A proline near the end of the DUF551 domain-containing protein from Escherichia coli lies in a proline-rich loop, offering a binder a nonpolar ring to lean on and a backbone oxygen to hydrogen-bond with. The binder here is a 117-residue nanobody. All structures and outcomes below come from computation, and no affinity has been measured.

The target sequence: MPEFDGPTPVTPDGWISCSERMPNDAQWCVVNTEYGYYVQCWSEGQGWLGDDISIPKCDVINWMPLPEPPQG

The starting nanobody: QVQLQESGGGLVQPGGSLRLSCAASGSTSSILLMGWYRQAPGKQRELVAAILSGGNTHYADSVKGRFTISRDNAKNTVYLQMNSLKPEDTAVYYCTALDLLDNVDYWGQGTQVTVSS

Modelled complex:
């Protein structure tokens, strides 16, 4: 494919595109949708799972991991 | 850069209530999420509650219906109202913030909550 032109764009400010990679199984994330931000857990085979609602995979624009506790 | 300062921890009897506060200062305009984690003795630090830019919230199953997270945007402060406290809620509670622009996690120093008769 001759049309790879230039470097991979810098991900704007930490958001990760679902087309580039998905989180690990059972990873909690913030998801970005046109309706707002939600906390969801990525489950391989089930998609995004939330506490009140689960966001359909097609509605998630990009994602970001939840804060990780500091390493001692 | 964001600094987080927790307050409001203490000793309380079972069934009692406490309200934790976490004040954010510094470059706070791009904070995506603020929330609370807790770490009980001998356990891993776990998510308790989070509030997102735009107002959506999330709670761990173990605290739903008893804890409420809220935010005062004018003060850049997040509150955790803890009702119907149980001995199992005894932990150090840590405030956290996730900045949208740099994907950096910020953490407070922790505040002790002890639920004991």
């Amino acid at each position: 494919m001759p049309e790879f032109d230039g470097p991979t764009p810098v991900t704007p400010d930490g958001w990760i595109s679902c087309s580039e990679r998905m989180p690990n199984d059972a990873q909690w994330c913030v998801v970005n949708t046109e309706y707002g931000y939600y906390v969801q857990c990525w489950s391989e085979g089930q998609g995004w799972l939330g506490d009140d609602i689960s966001i359909p995979k097609c509605d998630v624009i990009n994602w970001m991991p939840l804060p990780e506790p500091p390493q001692g | 850069q964001v600094q987080l300062q927790e307050s409001g921890g203490g000793l309380v009897q079972p069934g009692g209530s406490l309200r934790l506060s976490c004040a954010a200062s510094g470059s706070t305009s791009s904070i995506l999420l603020m929330g609370w984690y807790r770490q009980a003795p001998g356990k891993q630090r776990e998510l308790v509650a989070a509030i997102l830019s735009g107002g959506n919230t999330h709670y761990a199953d173990s605290v739903k219906g008893r804890f409420t997270i809220s935010r005062d945007n004018a003060k850049n402060t997040v509150y955790l109202q803890m009702n119907s406290l149980k001995p199992e809620d005894t932990a150090v509670y840590y405030c956290t913030a996730l900045d949208l622009l740099d994907n950096v996690d910020y953490w407070g120093q922790g505040t002790q909550v002890t639920v004991s008769s």

Numbering runs sequentially along each chain, without an antibody scheme. The proline is target Pro67, initially surrounded by binder Leu33, Thr96, Leu98, Asp105 and Trp107. The binder's CDR2 loop meets target strand residues Trp28, Val30 and Tyr37 through Val39, along with Asp51 in a loop.

Does the first candidate, Y59I, outperform the starting design? No, they are predicted to perform alike. Binder position 59, in CDR2, hydrogen-bonds to target Asp51 through its backbone, which isoleucine does just as tyrosine does. The starting design stays.

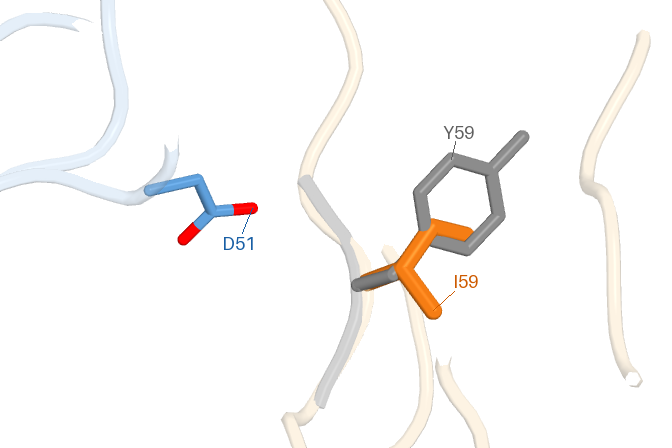
Y59I beside target Asp51, with the old side chain in gray, the new one in orange and target residues in blue. Throughout, dashed lines are the polar contacts of just the one model drawn; only those that persist from model to model count as bonds in the text.

Which way does L101I move binding? Neither way, in the prediction. This CDR3 residue only grazes target Asp13, and as isoleucine also Pro12. Elsewhere, gains such as a salt bridge from binder Lys64 to target Asp52 come with the loss of binder His58's hydrogen bond to target Asp51. The change is set aside.

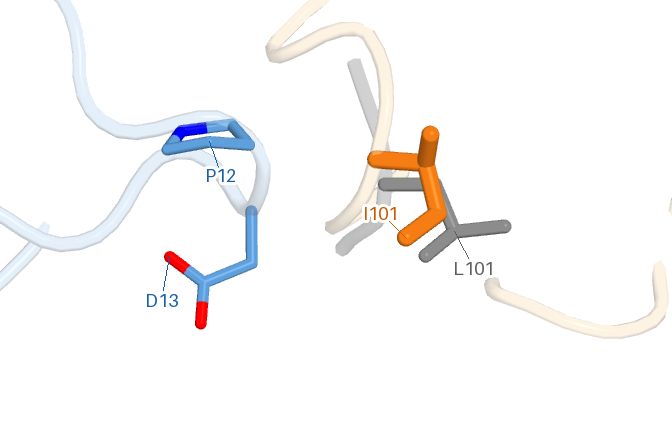
L101I with target Pro12 and Asp13.

Is L101Y harmful to binding? No, it is computed to be neutral, and Leu101 stays. Tyrosine also just brushes target Asp13, although binder Leu100 gains a backbone hydrogen bond to target Trp15. Position 101 seems too peripheral for either replacement to matter.

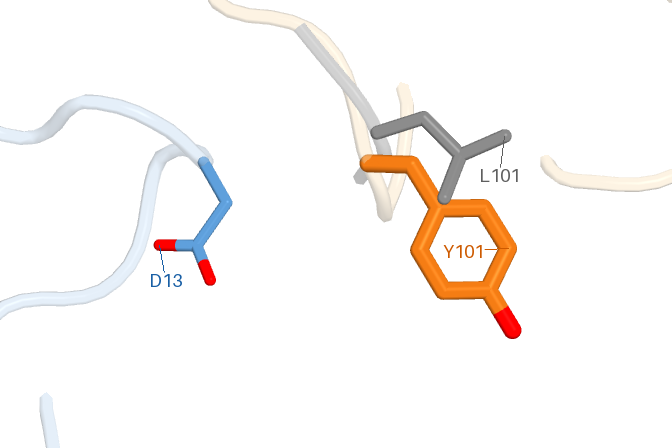
L101Y with target Asp13.

Does A50I beat the starting design? Yes, it is predicted to bind better. Binder Ala50, in CDR2, has no lasting contact with the target, whereas isoleucine reaches target Val39 and Leu66. The larger hydrophobic side chain probably fills space that a methyl group leaves empty. Although binder Leu98 loses contact with target Pro67, this becomes the best design so far.

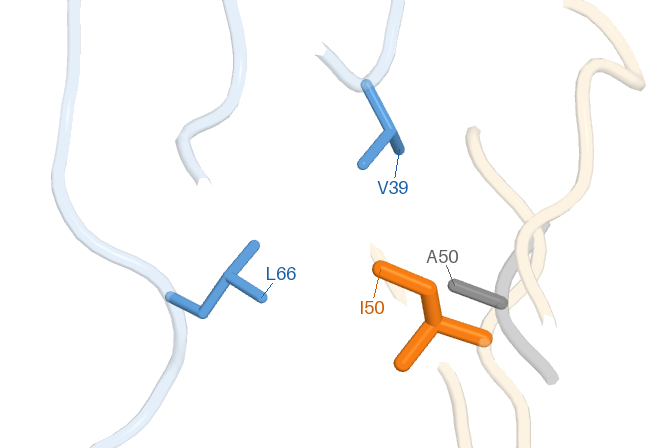
A50I with target Val39 and Leu66.

In which direction does adding L32I shift binding? Modelled binding stays level. In CDR1, isoleucine keeps leucine's contacts with target Trp15 and Tyr37 and trades Val30 for Met64. That looks like an even exchange of nonpolar partners, and Leu32 remains.

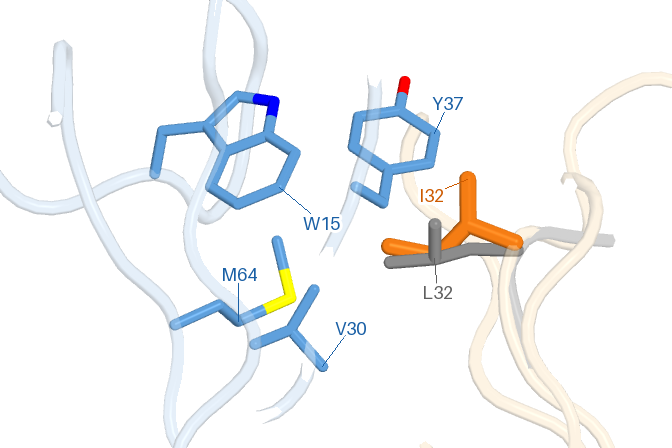
L32I with target Trp15, Val30, Tyr37 and Met64.

Does N103G hurt? No, the predicted effect is neutral. Binder Asn103, in CDR3, rests against target Asp13 and Gly14, while glycine only skims Gly14 and Met64. Other shifts, including binder Leu98 returning to target Pro67, may compensate. The change is not kept.

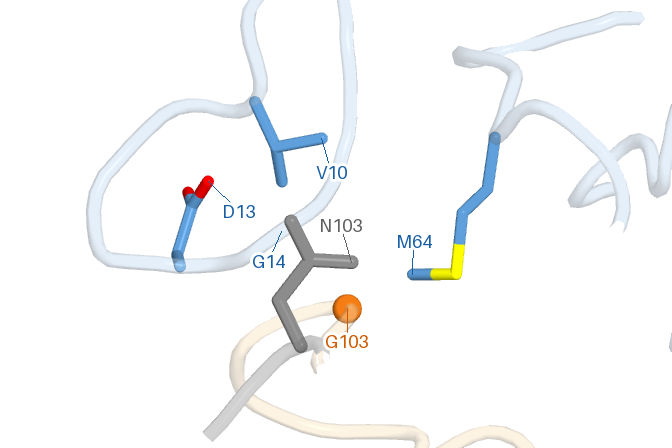
N103G with target Val10, Asp13, Gly14 and Met64.

Does H58A outperform the best design so far? No, it is predicted to underperform. Alanine at this CDR2 position still touches target Trp28 and Val39 but cannot make histidine's hydrogen bond to Asp51. Binder Asn56 also loses its bond to the backbone of target Tyr37. The missing polar contacts are a likely cause, and His58 stays.

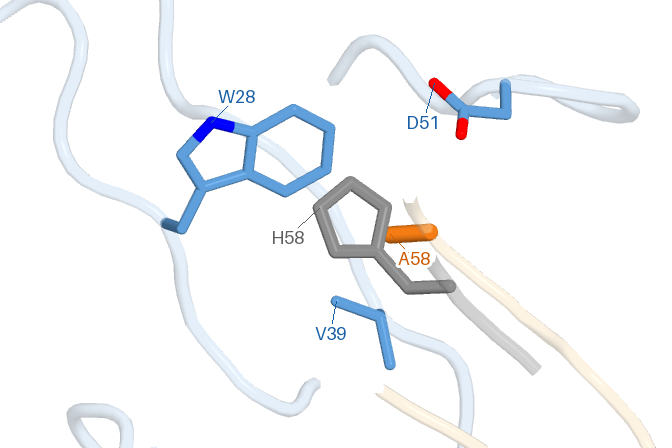
H58A with target Trp28, Val39 and Asp51.

Which way does Y59T take binding? Upward: predicted binding improves, and the change joins A50I. In the best design so far, binder Tyr59 hardly reaches target Asp51, and threonine restores the backbone hydrogen bond. Meanwhile, binder Asn56 switches its hydrogen bond from the backbone of target Tyr37 to that of Val39. The benefit may lie in how CDR2 settles. The neutral Y59I was tried on a design that already had the Asp51 bond.

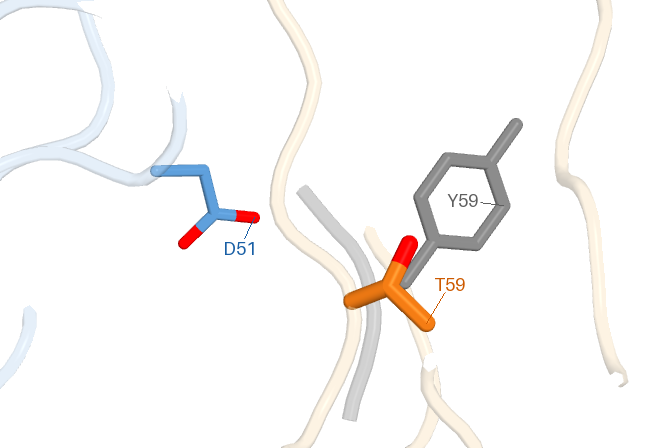
Y59T with target Asp51.

Is N56V deleterious? Yes, modelled binding worsens. Valine preserves this CDR2 residue's contact with target Tyr38 but has no amide to bond with the backbone of Val39. Binder Thr59 also loses its bond to target Asp51, so the disturbance seems to spread along the loop.

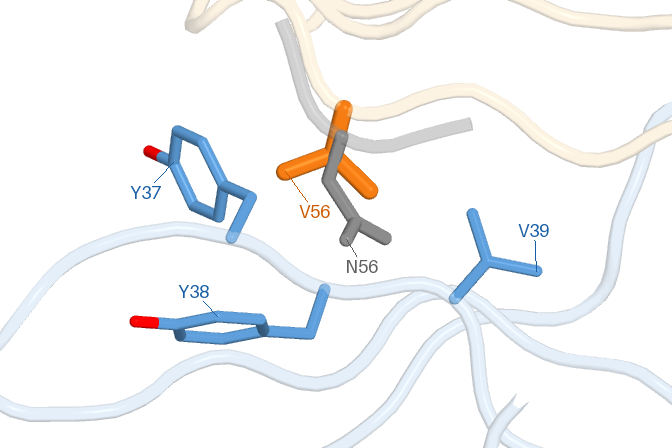
N56V with target Tyr37, Tyr38 and Val39.

Does N56T improve on the best design so far? No, it too falls short in the prediction. Despite its hydroxyl, threonine misses the bond to target Val39 and only brushes Tyr37 and Tyr38. Both replacements branch close to the backbone, which suggests that asparagine's shape and reach matter as well as its polarity. Asn56 stays.

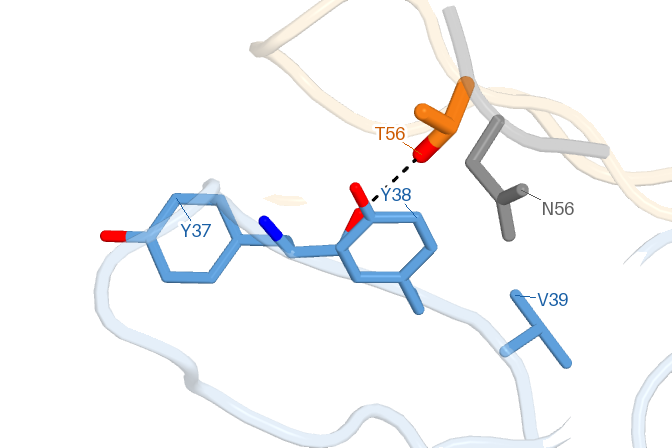
N56T with target Tyr37, Tyr38 and Val39.

Where does D105M send binding? Downward, by the computation. Binder Asp105, in CDR3, lies against target Pro67 and hydrogen-bonds to the backbone of Glu68. Methionine keeps only the packing, and binder Trp107 comes away from Pro67. A new bond from binder Gln39 to the backbone of target Gly72 apparently cannot repay these losses, so Asp105 remains.

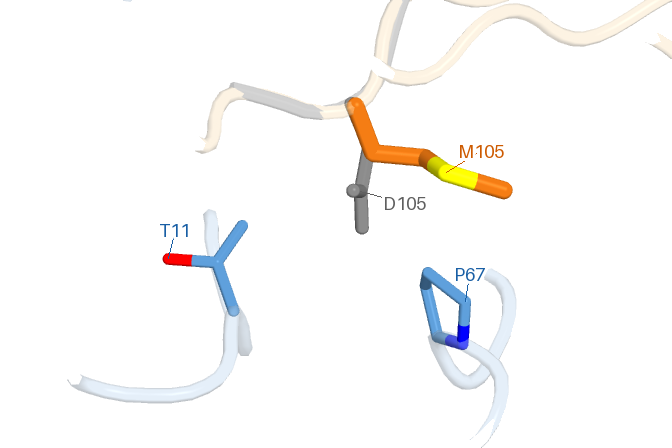
D105M with target Thr11 and Pro67, the old binder laid onto the new pose.

Is L33K damaging? Yes, predicted binding is far worse. Binder Leu33, in CDR1, sits against target Pro67. The lysine candidate cannot be placed reliably on the target, so there are no new contacts to read, but putting a charge against this nonpolar surface is plausibly costly.

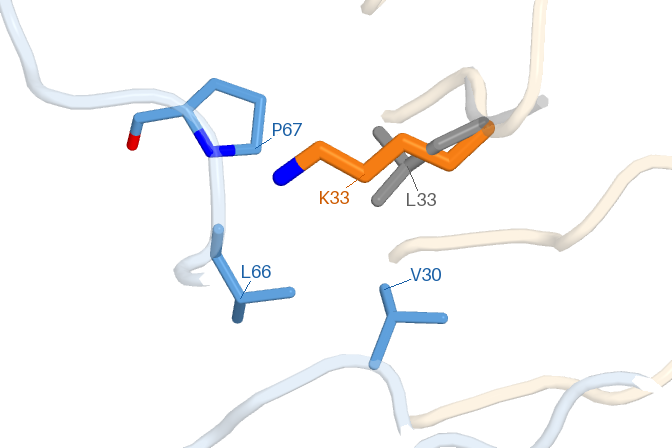
L33K laid onto the earlier design's pose, with target Val30, Leu66 and Pro67.

Does L33Y outdo the best design so far? No, it is expected to bind less well. Tyrosine keeps target Pro67 and adds Val30 and Leu66, yet binder Tyr37 loses target Pro69, and binder Trp107 loses Pro69 and Pro70. The bulky ring seems to gain its local contacts at the expense of the framework's fit against the prolines.

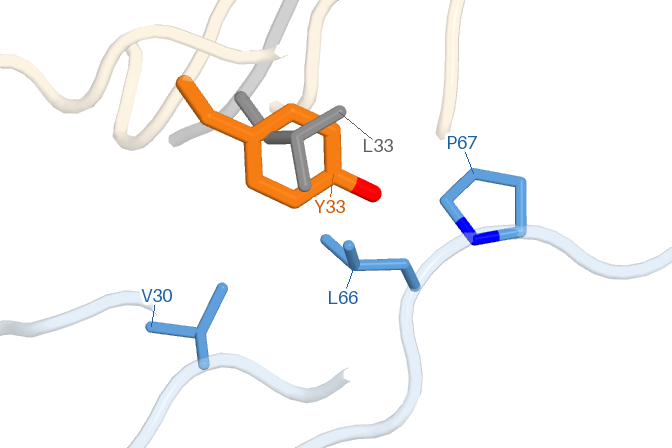
L33Y with target Val30, Leu66 and Pro67.

Which way does L33P move binding? Sharply downward in the prediction, with no trustworthy arrangement of the complex. Proline is nonpolar, but it is shorter than leucine and constrains the backbone, so it may distort CDR1 and forfeit the contact with target Pro67. Binder Leu33 stays.

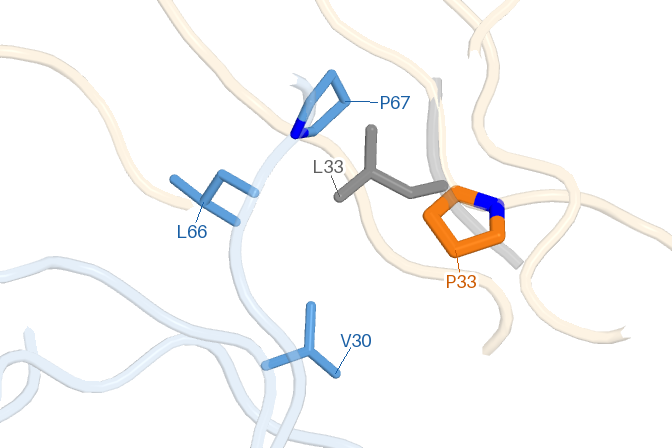
L33P laid onto the earlier design's pose, with target Val30, Leu66 and Pro67.

Is S53Q harmful? No, it is modelled as neutral. Binder Ser53, in CDR2, scarcely meets target Tyr37, while the longer glutamine lies against it. The added contact brings no evident benefit, and serine is retained.

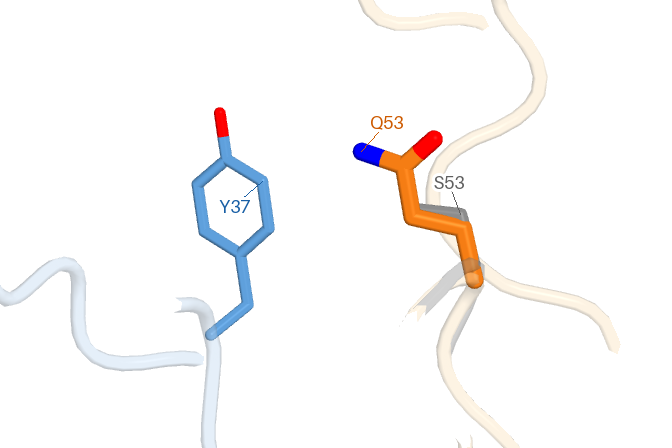
S53Q with target Tyr37.

Does H58E outperform the best design so far? No, it is predicted to do far worse and is dropped. Binder His58 nestles against target Trp28, Val39 and Asp51 and hydrogen-bonds to that aspartate. The glutamate candidate yields no dependable structure of the complex. Repulsion from the negatively charged Asp51 could explain why it costs more than alanine does.

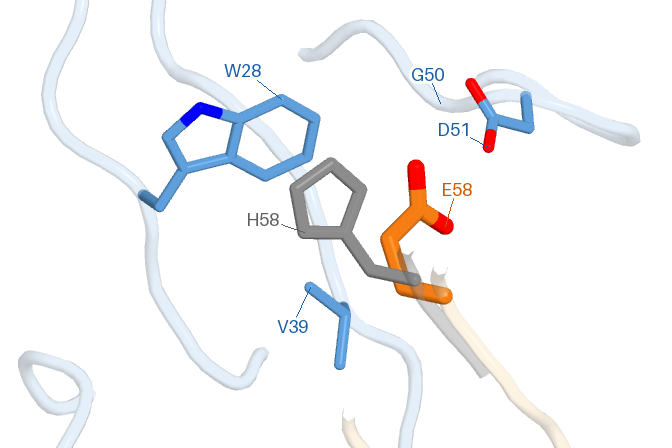
H58E laid onto the earlier design's pose, with target Trp28, Val39, Gly50 and Asp51.

In which direction does T57S shift binding? Upward: computed binding improves, and the change is kept. Binder Thr57, in CDR2, only grazes target Asp51, and serine makes similarly faint contact with Val39 and Asp51. Over in CDR3, binder Leu100 gains a contact with target Tyr37, but the local contacts do not explain the improvement.

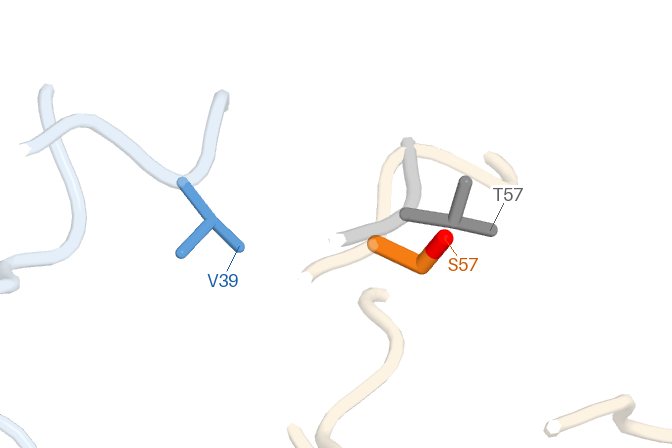
T57S with target Val39.

The best design overall is A50I/Y59T/T57S. It is predicted to bind far better than the start, with moderate confidence in the modelled interface.

Its sequence: QVQLQESGGGLVQPGGSLRLSCAASGSTSSILLMGWYRQAPGKQRELVAIILSGGNSHTADSVKGRFTISRDNAKNTVYLQMNSLKPEDTAVYYCTALDLLDNVDYWGQGTQVTVSS

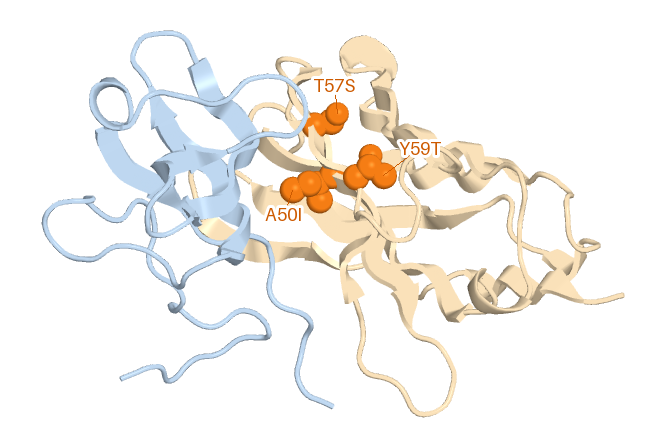
The whole final complex, with the target in pale blue, the binder in pale orange and the A50I/Y59T/T57S side chains as orange spheres.

The predictions favor a binder that covers both the target's proline-rich loop and its strands. Against target Pro67 through Pro70, binder Tyr37, Arg45, Thr96 and Trp107 supply packing, though none was varied. Here binder position 33 prefers a medium-sized hydrophobic leucine, and position 105 an aspartate that can bond to the target backbone.

Toward the strands, the predictions favor isoleucine at binder position 50 to reach target Val39 and Leu66, alongside the contacts of binder Leu52. They also favor binder Asn56 for its bond to the strand backbone, His58 to pair with target Asp51, and the small hydroxyl-bearing Ser57 and Thr59, whose benefits may be indirect. Binder positions 32, 53, 101 and 103 tolerate the changes tried without gaining from them. The changes to avoid are those that put a charge, a bulky ring or proline at 33, place an acid at 58, or remove the side-chain hydrogen bonds at 56, 58 and 105.